A phenylalanine on a strand, near a loop carrying two prolines and several glutamates, marked the binding site on the target, a carboxypeptidase regulatory-like domain-containing protein from Gimesia. The binder was a 121-residue nanobody. All structures and binding effects described here were computed, not measured.

Target sequence: MKIISFEKKIVCCLLVLAGLTGCSGGQSLPDLTSVTGSVILDGSPLPSANVLFQPQQGKTAFAMTDENGKFELMYNQDSTGATPGSYTVKISKEKNPEEPGNELLPAKYNEKSTLSADVKADQENDFQFDLTSK

Starting nanobody: QVQLVESGGGLVQAGGSLRLSCAASGFTLSTYQTWWYRQAPGKEREWVAAIYNEFGFTWYADSVKGRFTISRDNAKNTVYLQMNSLKPEDTAVYYCNVRNFIFTPSSENYWGQGTQVTVSA

Predicted starting complex, target first:
């Protein structure tokens, strides 16, 4: 009754043998660092905006701004942060949710984004995006 | 062969519950956002709840917060709307709408046919 082969079927436990025998979604998370920020449109906080941090390679991270225009980036539904590296940032918000498909922000912030961010390990990553509607 | 099919509507007494489903075929929901809208007779269509399928972020209209829950099952390519504590004011045709997360032309903006929800007093 070997621990390794039998337990992979039942329980994802990282136990045992020098800290392996994955049980817990053995897909280890990459090294994540906290990323926060804010979005301002024409001098005012922009609430309920979508914020994407898109790397050249790998997983896009996502956030939505709160009522004060602030966000905390999520790597997935369970983990916050992003891997260190360079990102293209895309920000979007619909003018009116009742009319889906109507983008509020200029394309230079989303479809044709020129926004970027450098996420660095072991330091504060807090980004402010000052946008204009024109 | 792209289709969105809503189901789960029906007649229910006030205080009851229904679960709506929005099942997609011909494309994969996981990279889209899914919205539920409703339209009552004589009123304009209004949004109710939304989810980013990949990330699981959700948001709700004030009129349904705490009563409705949107969720998804990416393996079944389906989004659900669990509606609890239903009120007569919730009577409407409910539509699912699926659209790209990043702004795209309206051609990537899909609607289902709608499902009737009727809440009796």
């Amino acid at each position: 009754m070997k621990i390794i082969s039998f337990e992979k079927k039942i329980v994802c436990c990282l136990l045992v043998l020098a800290g392996l025998t994955g049980c817990s979604g053995g897909q280890s998370l990459p090294d994540l660092t906290s990323v926060t920020g804010s979005v301002i449109l024409d001098g005012s906080p922009l609430p309920s905006a979508n914020v994407l941090f898109q790397p050249q390679q790998g997983k896009t991270a996502f956030a939505m701004t709160d009522e004060n225009g602030k966000f905390e980036l999520m790597y997935n539904q369970d983990s916050t942060g992003a891997t260190p590296g360079s990102y293209t940032v895309k920000i979007s918000k619909e003018k009116n949710p009742e009319e889906p498909g109507n983008e509020l922000l200029p394309a230079k912030y989303n479809e044709k984004s020129t926004l970027s961010a450098d996420v660095k390990a072991d330091q504060e990553n807090d980004f402010q995006f000052d946008l204009t509607s024109k | 062969q792209v289709q969105l099919v809503e189901s789960g509507g029906g007649l229910v007494q006030a205080g009851g519950s229904l679960r709506l489903s929005c099942a997609a075929s011909g494309f994969t929901l996981s990279t889209y956002q899914t919205w539920w809208y409703r339209q009552a007779p004589g009123k304009e269509r209004e949004w109710v709840a939304a989810i980013y399928n990949e990330f699981g972020f959700t948001w709700y209209a004030d009129s349904v917060k705490g009563r409705f829950t949107i969720s998804r099952d990416n393996a079944k390519n389906t989004v659900y709307l669990q509606m609890n504590s239903l009120k007569p004011e919730d009577t409407a045709v409910y539509y699912c709408n699926v659209r790209n997360f990043i702004f795209t032309p309206s051609s990537e903006n899909y609607w289902g046919q709608g499902t009737q929800v009727t809440v009796s007093a």

Numbering ran sequentially along each chain, without an antibody scheme. Each variant was made from, and compared with, the best design so far, called the parent sequence.

The first edit was F to P at position 57, where the CDR2 ring lay against target F62, A63 and M74. Predicted affinity fell sharply. No reliable complex emerged, perhaps because proline offers less surface and constrains the backbone.

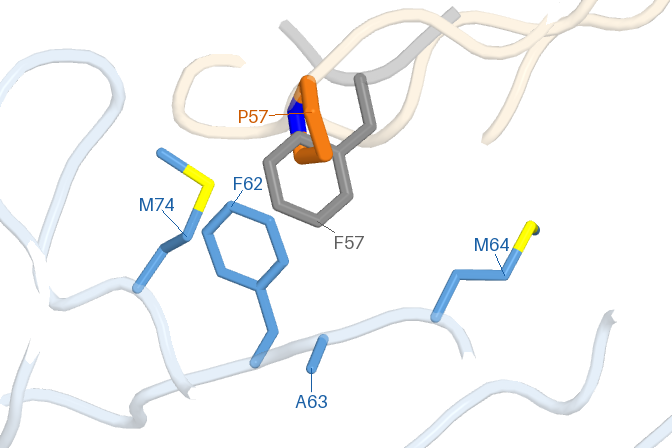
F to P at position 57, with the old side chain gray, the new one orange and target F62, A63, M64 and M74 blue. Only one of the repeated predictions is pictured each time, with dashes for its possible hydrogen bonds; a bond that most other predictions lack is treated as absent in the text.

In CDR3, R to K at position 99 replaced an arginine that formed a salt bridge with target E94 and rested on P100. Predicted binding was reduced, and the docking became uncertain. Lysine kept the charge, so arginine's reach and flat guanidinium group probably mattered.

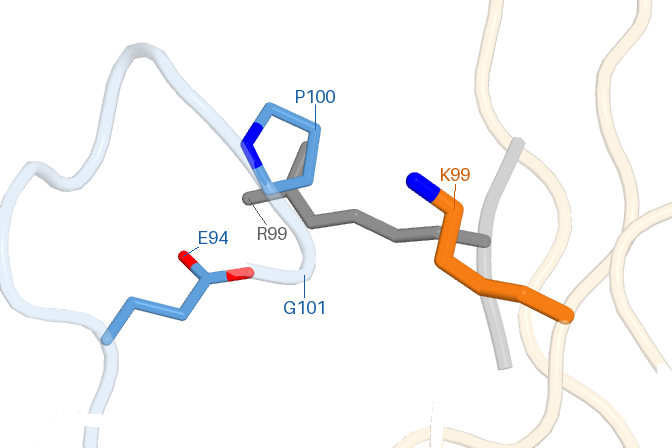
R to K at position 99, near target E94 and P100.

F to D at position 103 replaced a CDR3 ring touching target G101. The modelled interaction got weaker, with no dependable pose. A carboxylate may have been unwelcome beside this acidic loop.

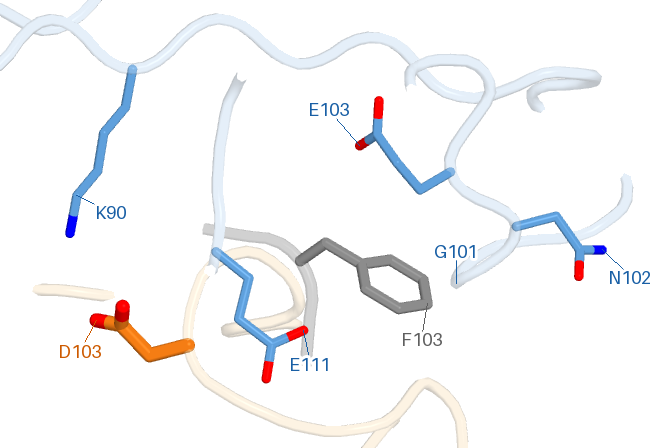
F to D at position 103, overlaid on the parent pose near target G101 and E103.

One variant combined Q to H at position 33, R to S at 99 and F to L at 103. The CDR1 glutamine had grazed target N50, the arginine had paired with E94, and the phenylalanine had met G101. The modelled interface deteriorated greatly. Its geometry was uncertain, and the lost salt bridge was only one possible cause.

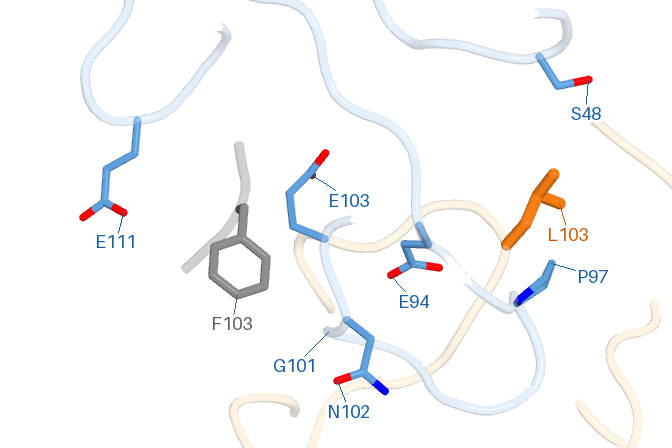
F to L at position 103, overlaid on the parent pose near target E94, G101 and E103.

Y to N at position 52, F to G at 57 and F to L at 101 replaced three rings around target F62, with Y52 also hydrogen-bonding to target N50. Together they were predicted to weaken binding severely. No convincing arrangement remained, plausibly because so much nonpolar surface went at once.

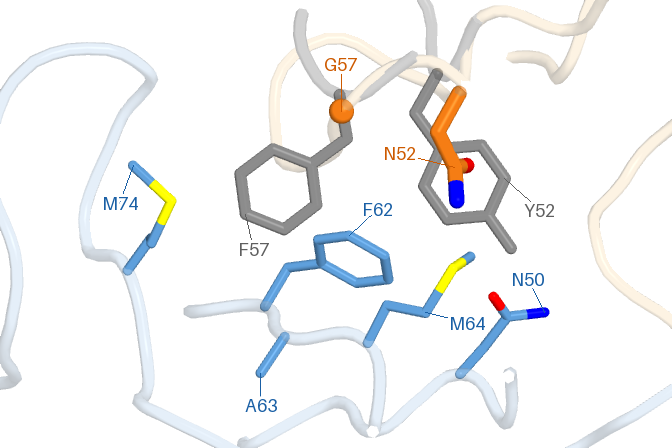
F to G at 57 and Y to N at 52, overlaid on the parent pose near target N50, F62 and M74.

Next came F to R at position 55, R to I at 99 and N to L at 109. The original residues had contacted target F62, E94 and the P100 backbone, respectively. Predicted affinity fell steeply, and the nanobody could not be placed reliably. Lost ring packing and lost charge pairing could both have contributed.

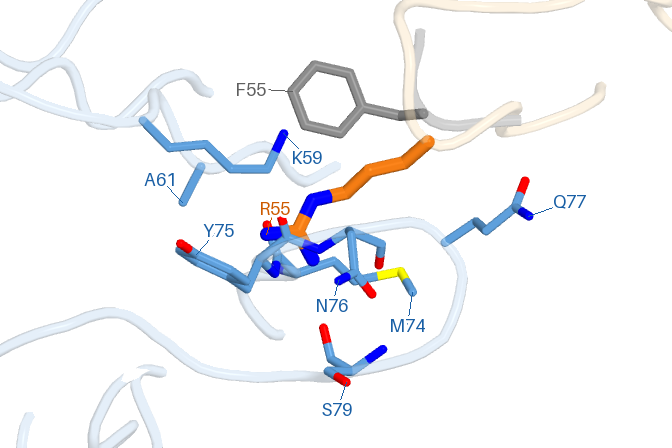
F to R at position 55, overlaid on the parent pose near target K59, M74 and N76.

F to A at position 55 removed just that CDR2 ring from target F62. The modelled interaction got much weaker. No trustworthy pose was found, suggesting that a methyl group could not replace the ring's packing.

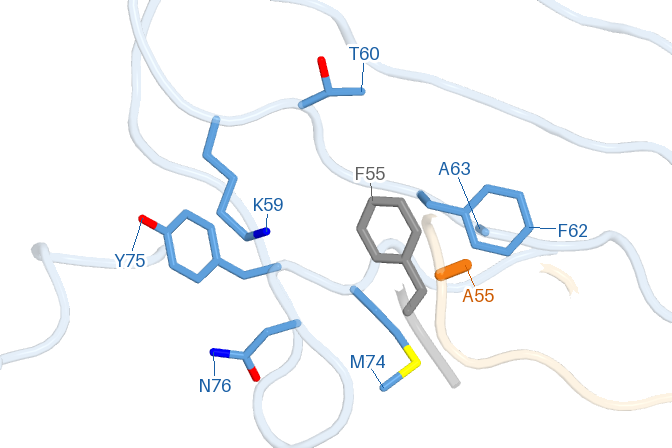
F to A at position 55, overlaid on the parent pose near target F62 and M74.

Y to T at position 52 shortened the side chain touching target N50 and F62. Predicted binding was reduced. The placement was doubtful, but a small polar residue probably covered F62 poorly.

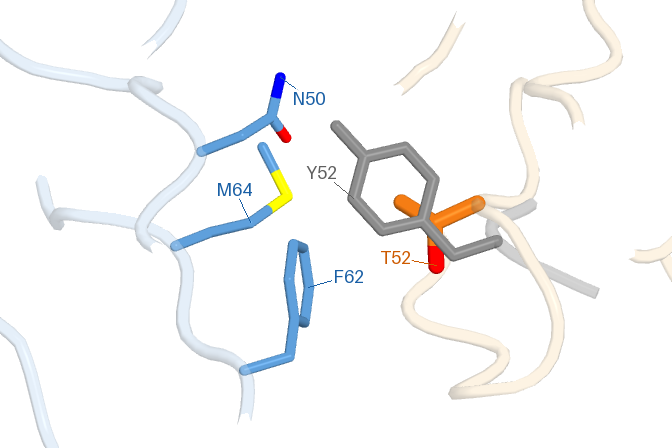
Y to T at position 52, near target N50, F62 and M64.

Another variant joined Y to I at position 52, F to M at 101 and N to S at 109. Both rings had contacted target N50 and F62, and the asparagine had hydrogen-bonded to the P100 backbone. The modelled interface improved greatly, and all three edits entered the parent sequence. I52 and M101 both lay against F62, while S109 had no lasting partner. Binder W35, F55 and F103 gained contacts with target E94, M74 and P100, respectively. Nonaromatic hydrophobic side chains may have fitted better around F62, although no edit could be credited individually.

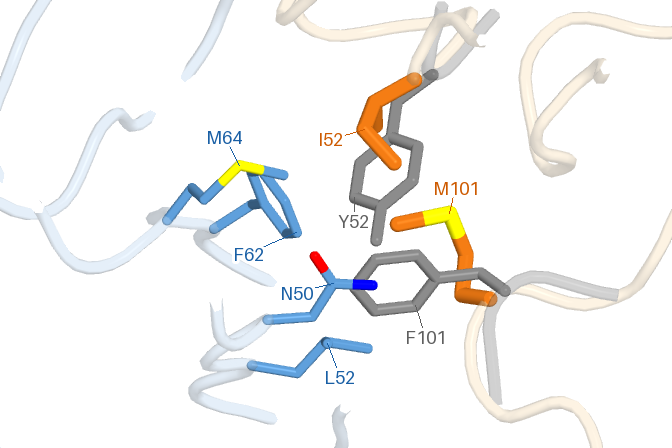
F to M at 101 and Y to I at 52, near target N50, L52 and F62.

I to V at position 102 trimmed a CDR3 residue touching target L52, K90 and N110. Predicted affinity rose, and valine was carried forward. It exchanged K90 for S92, while framework Y37 and W47 gained packing against target E98 and F55 reached A61. Some contacts, including the new ones of W35 and F103, were lost. The smaller side chain may have let the nanobody settle differently.

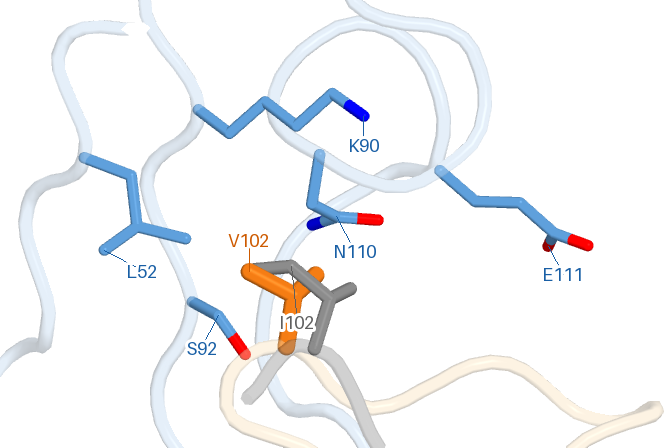
I to V at position 102, near target L52, S92 and N110.

F to D at position 103 was tried in this parent, where the ring touched target G101 and E103 and the backbone hydrogen-bonded to S92. The modelled interaction got far weaker. Aspartate sat close to target E94, suggesting charge repulsion, and binder W47 and V102 lost packing on E98 and S92.

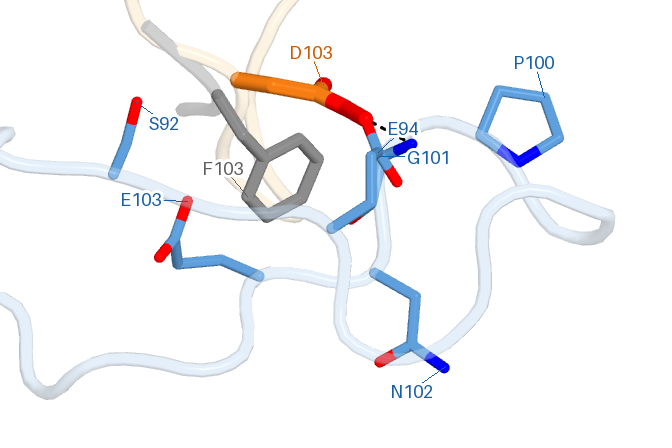
F to D at position 103, near target S92, E94 and E103.

F to W at position 103 enlarged the same ring beside target G101 and E103. This edit was predicted to weaken binding. Tryptophan only brushed S92, E103 and N110, and binder R99 lost packing on E94. The position apparently needed phenylalanine's particular shape as well as its neutrality.

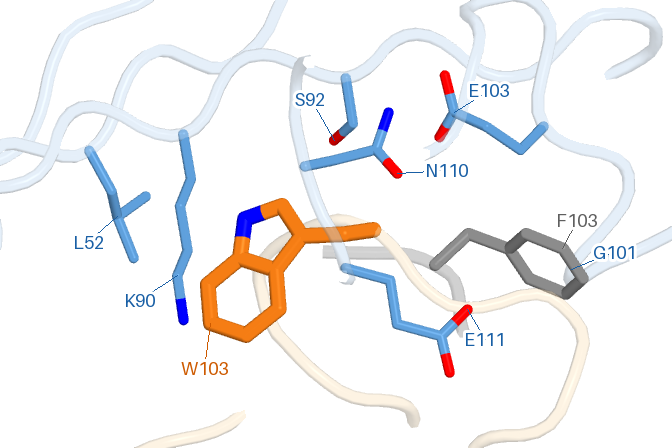
F to W at position 103, near target S92, E103 and N110.

W to L at position 59 was combined with R to K at 99 and M to Y at 101. The CDR2 tryptophan had covered target M64, and the arginine had met E94 and P100. The methionine had touched L52 and F62, with its backbone bonded to N50. Predicted binding was greatly reduced, leaving no credible pose. Lysine had already fared poorly alone, but the other edits could have contributed.

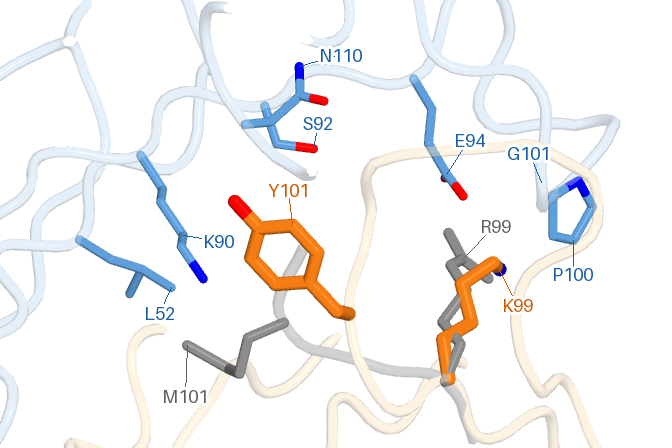
M to Y at 101 and R to K at 99, overlaid on the parent pose near target L52, E94 and P100.

Within CDR3, R to H at position 99, M to T at 101 and P to Y at 105 altered the partners of target E94, of L52 and F62, and, marginally, of E111. The modelled interface deteriorated markedly. The docking was unreliable, although shorter residues at 99 and 101 plausibly fell short of their partners.

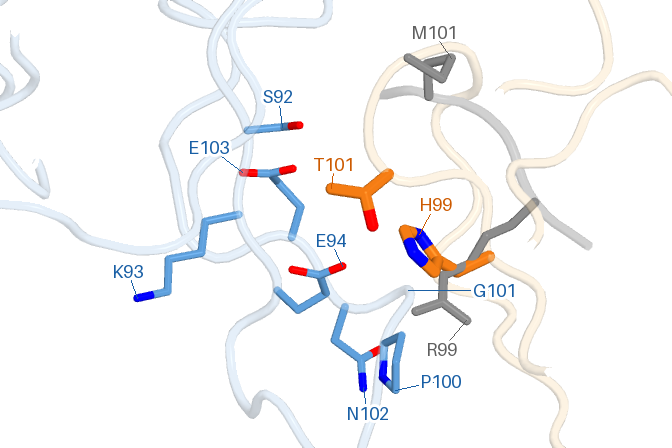
R to H at 99 and M to T at 101, near target S92, E94 and P100.

M to F at position 101 restored the starting residue in place of the methionine against target L52 and F62. Predicted affinity fell sharply. The ring kept both partners but lost the backbone hydrogen bond to N50. Binder F55 moved from M74 and N76 toward T60 and Q77, and V102 left N110. In this background, flexible methionine seemed to seat both loops better than a rigid ring.

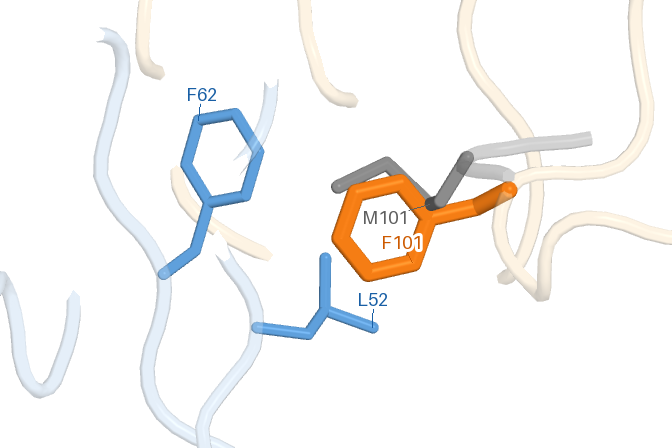
M to F at position 101, near target L52 and F62.

W to Q at position 35 replaced the CDR1 indole resting on target P97. The modelled interaction got weaker. Glutamine merely skimmed E94, and binder R99 and T104 lost packing on E94 and E111. Prolines stack well on aromatic faces, which probably explained the preference.

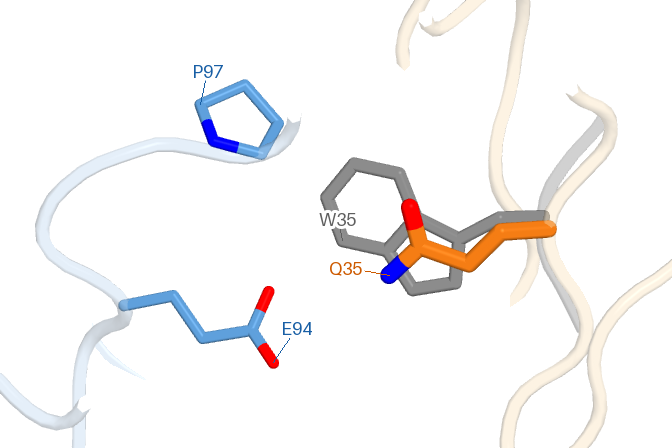
W to Q at position 35, near target E94 and P97.

G to D at position 56 and P to A at 105 changed a CDR2 glycine with no persistent contact and a CDR3 proline grazing target E111. Predicted binding was improved, and both edits were kept. D56 and A105 only brushed Q77 and G101, respectively. Binder F103 left G101 to pack against S92, K93 and E94, while F57 lost M74. The edited residues' own contacts explained little, so either may have acted through loop shape.

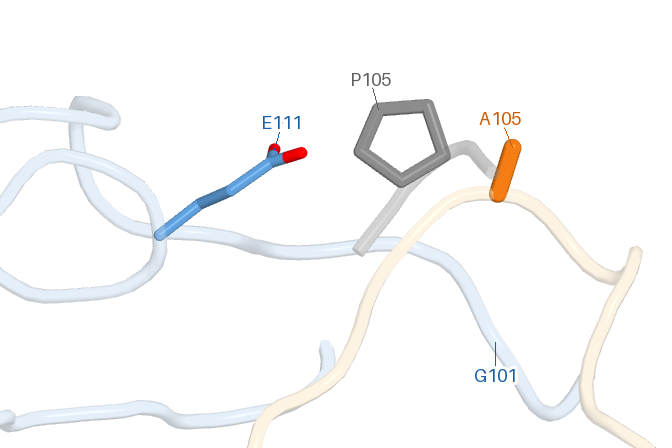
P to A at position 105, near target G101 and E111.

That variant was the best overall, with a confidently modelled interface and much stronger predicted binding than the start. It carried I52, D56, M101, V102, A105 and S109.

Final nanobody: QVQLVESGGGLVQAGGSLRLSCAASGFTLSTYQTWWYRQAPGKEREWVAAIINEFDFTWYADSVKGRFTISRDNAKNTVYLQMNSLKPEDTAVYYCNVRNMVFTASSESYWGQGTQVTVSA

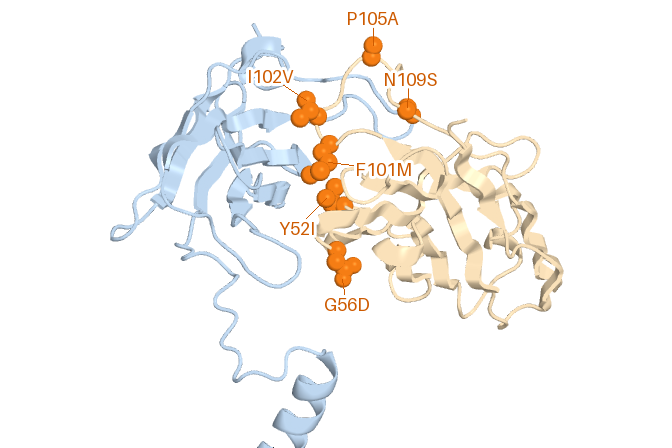
The final complex, with the target pale blue, the binder pale orange and side chains differing from the start as orange spheres.

The predictions favored a hydrophobic cluster around target F62, made of rings at binder positions 55 and 57, isoleucine at 52 and flexible methionine at 101, with W59 on neighboring M64. Along the target's acidic, proline-bearing loop, they favored tryptophan at 35 against P97, arginine at 99 paired with E94, and phenylalanine at 103, preceded by a compact valine at 102. Framework Y37, W47 and W111 also held this loop, while E54 and R72 met target K59 and Q77, though none of these five was varied. The changes to avoid were alanine at 55, proline at 57, small polar residues at 52, glutamine at 35, even lysine at 99, a ring returned to 101, and an acid or larger ring at 103.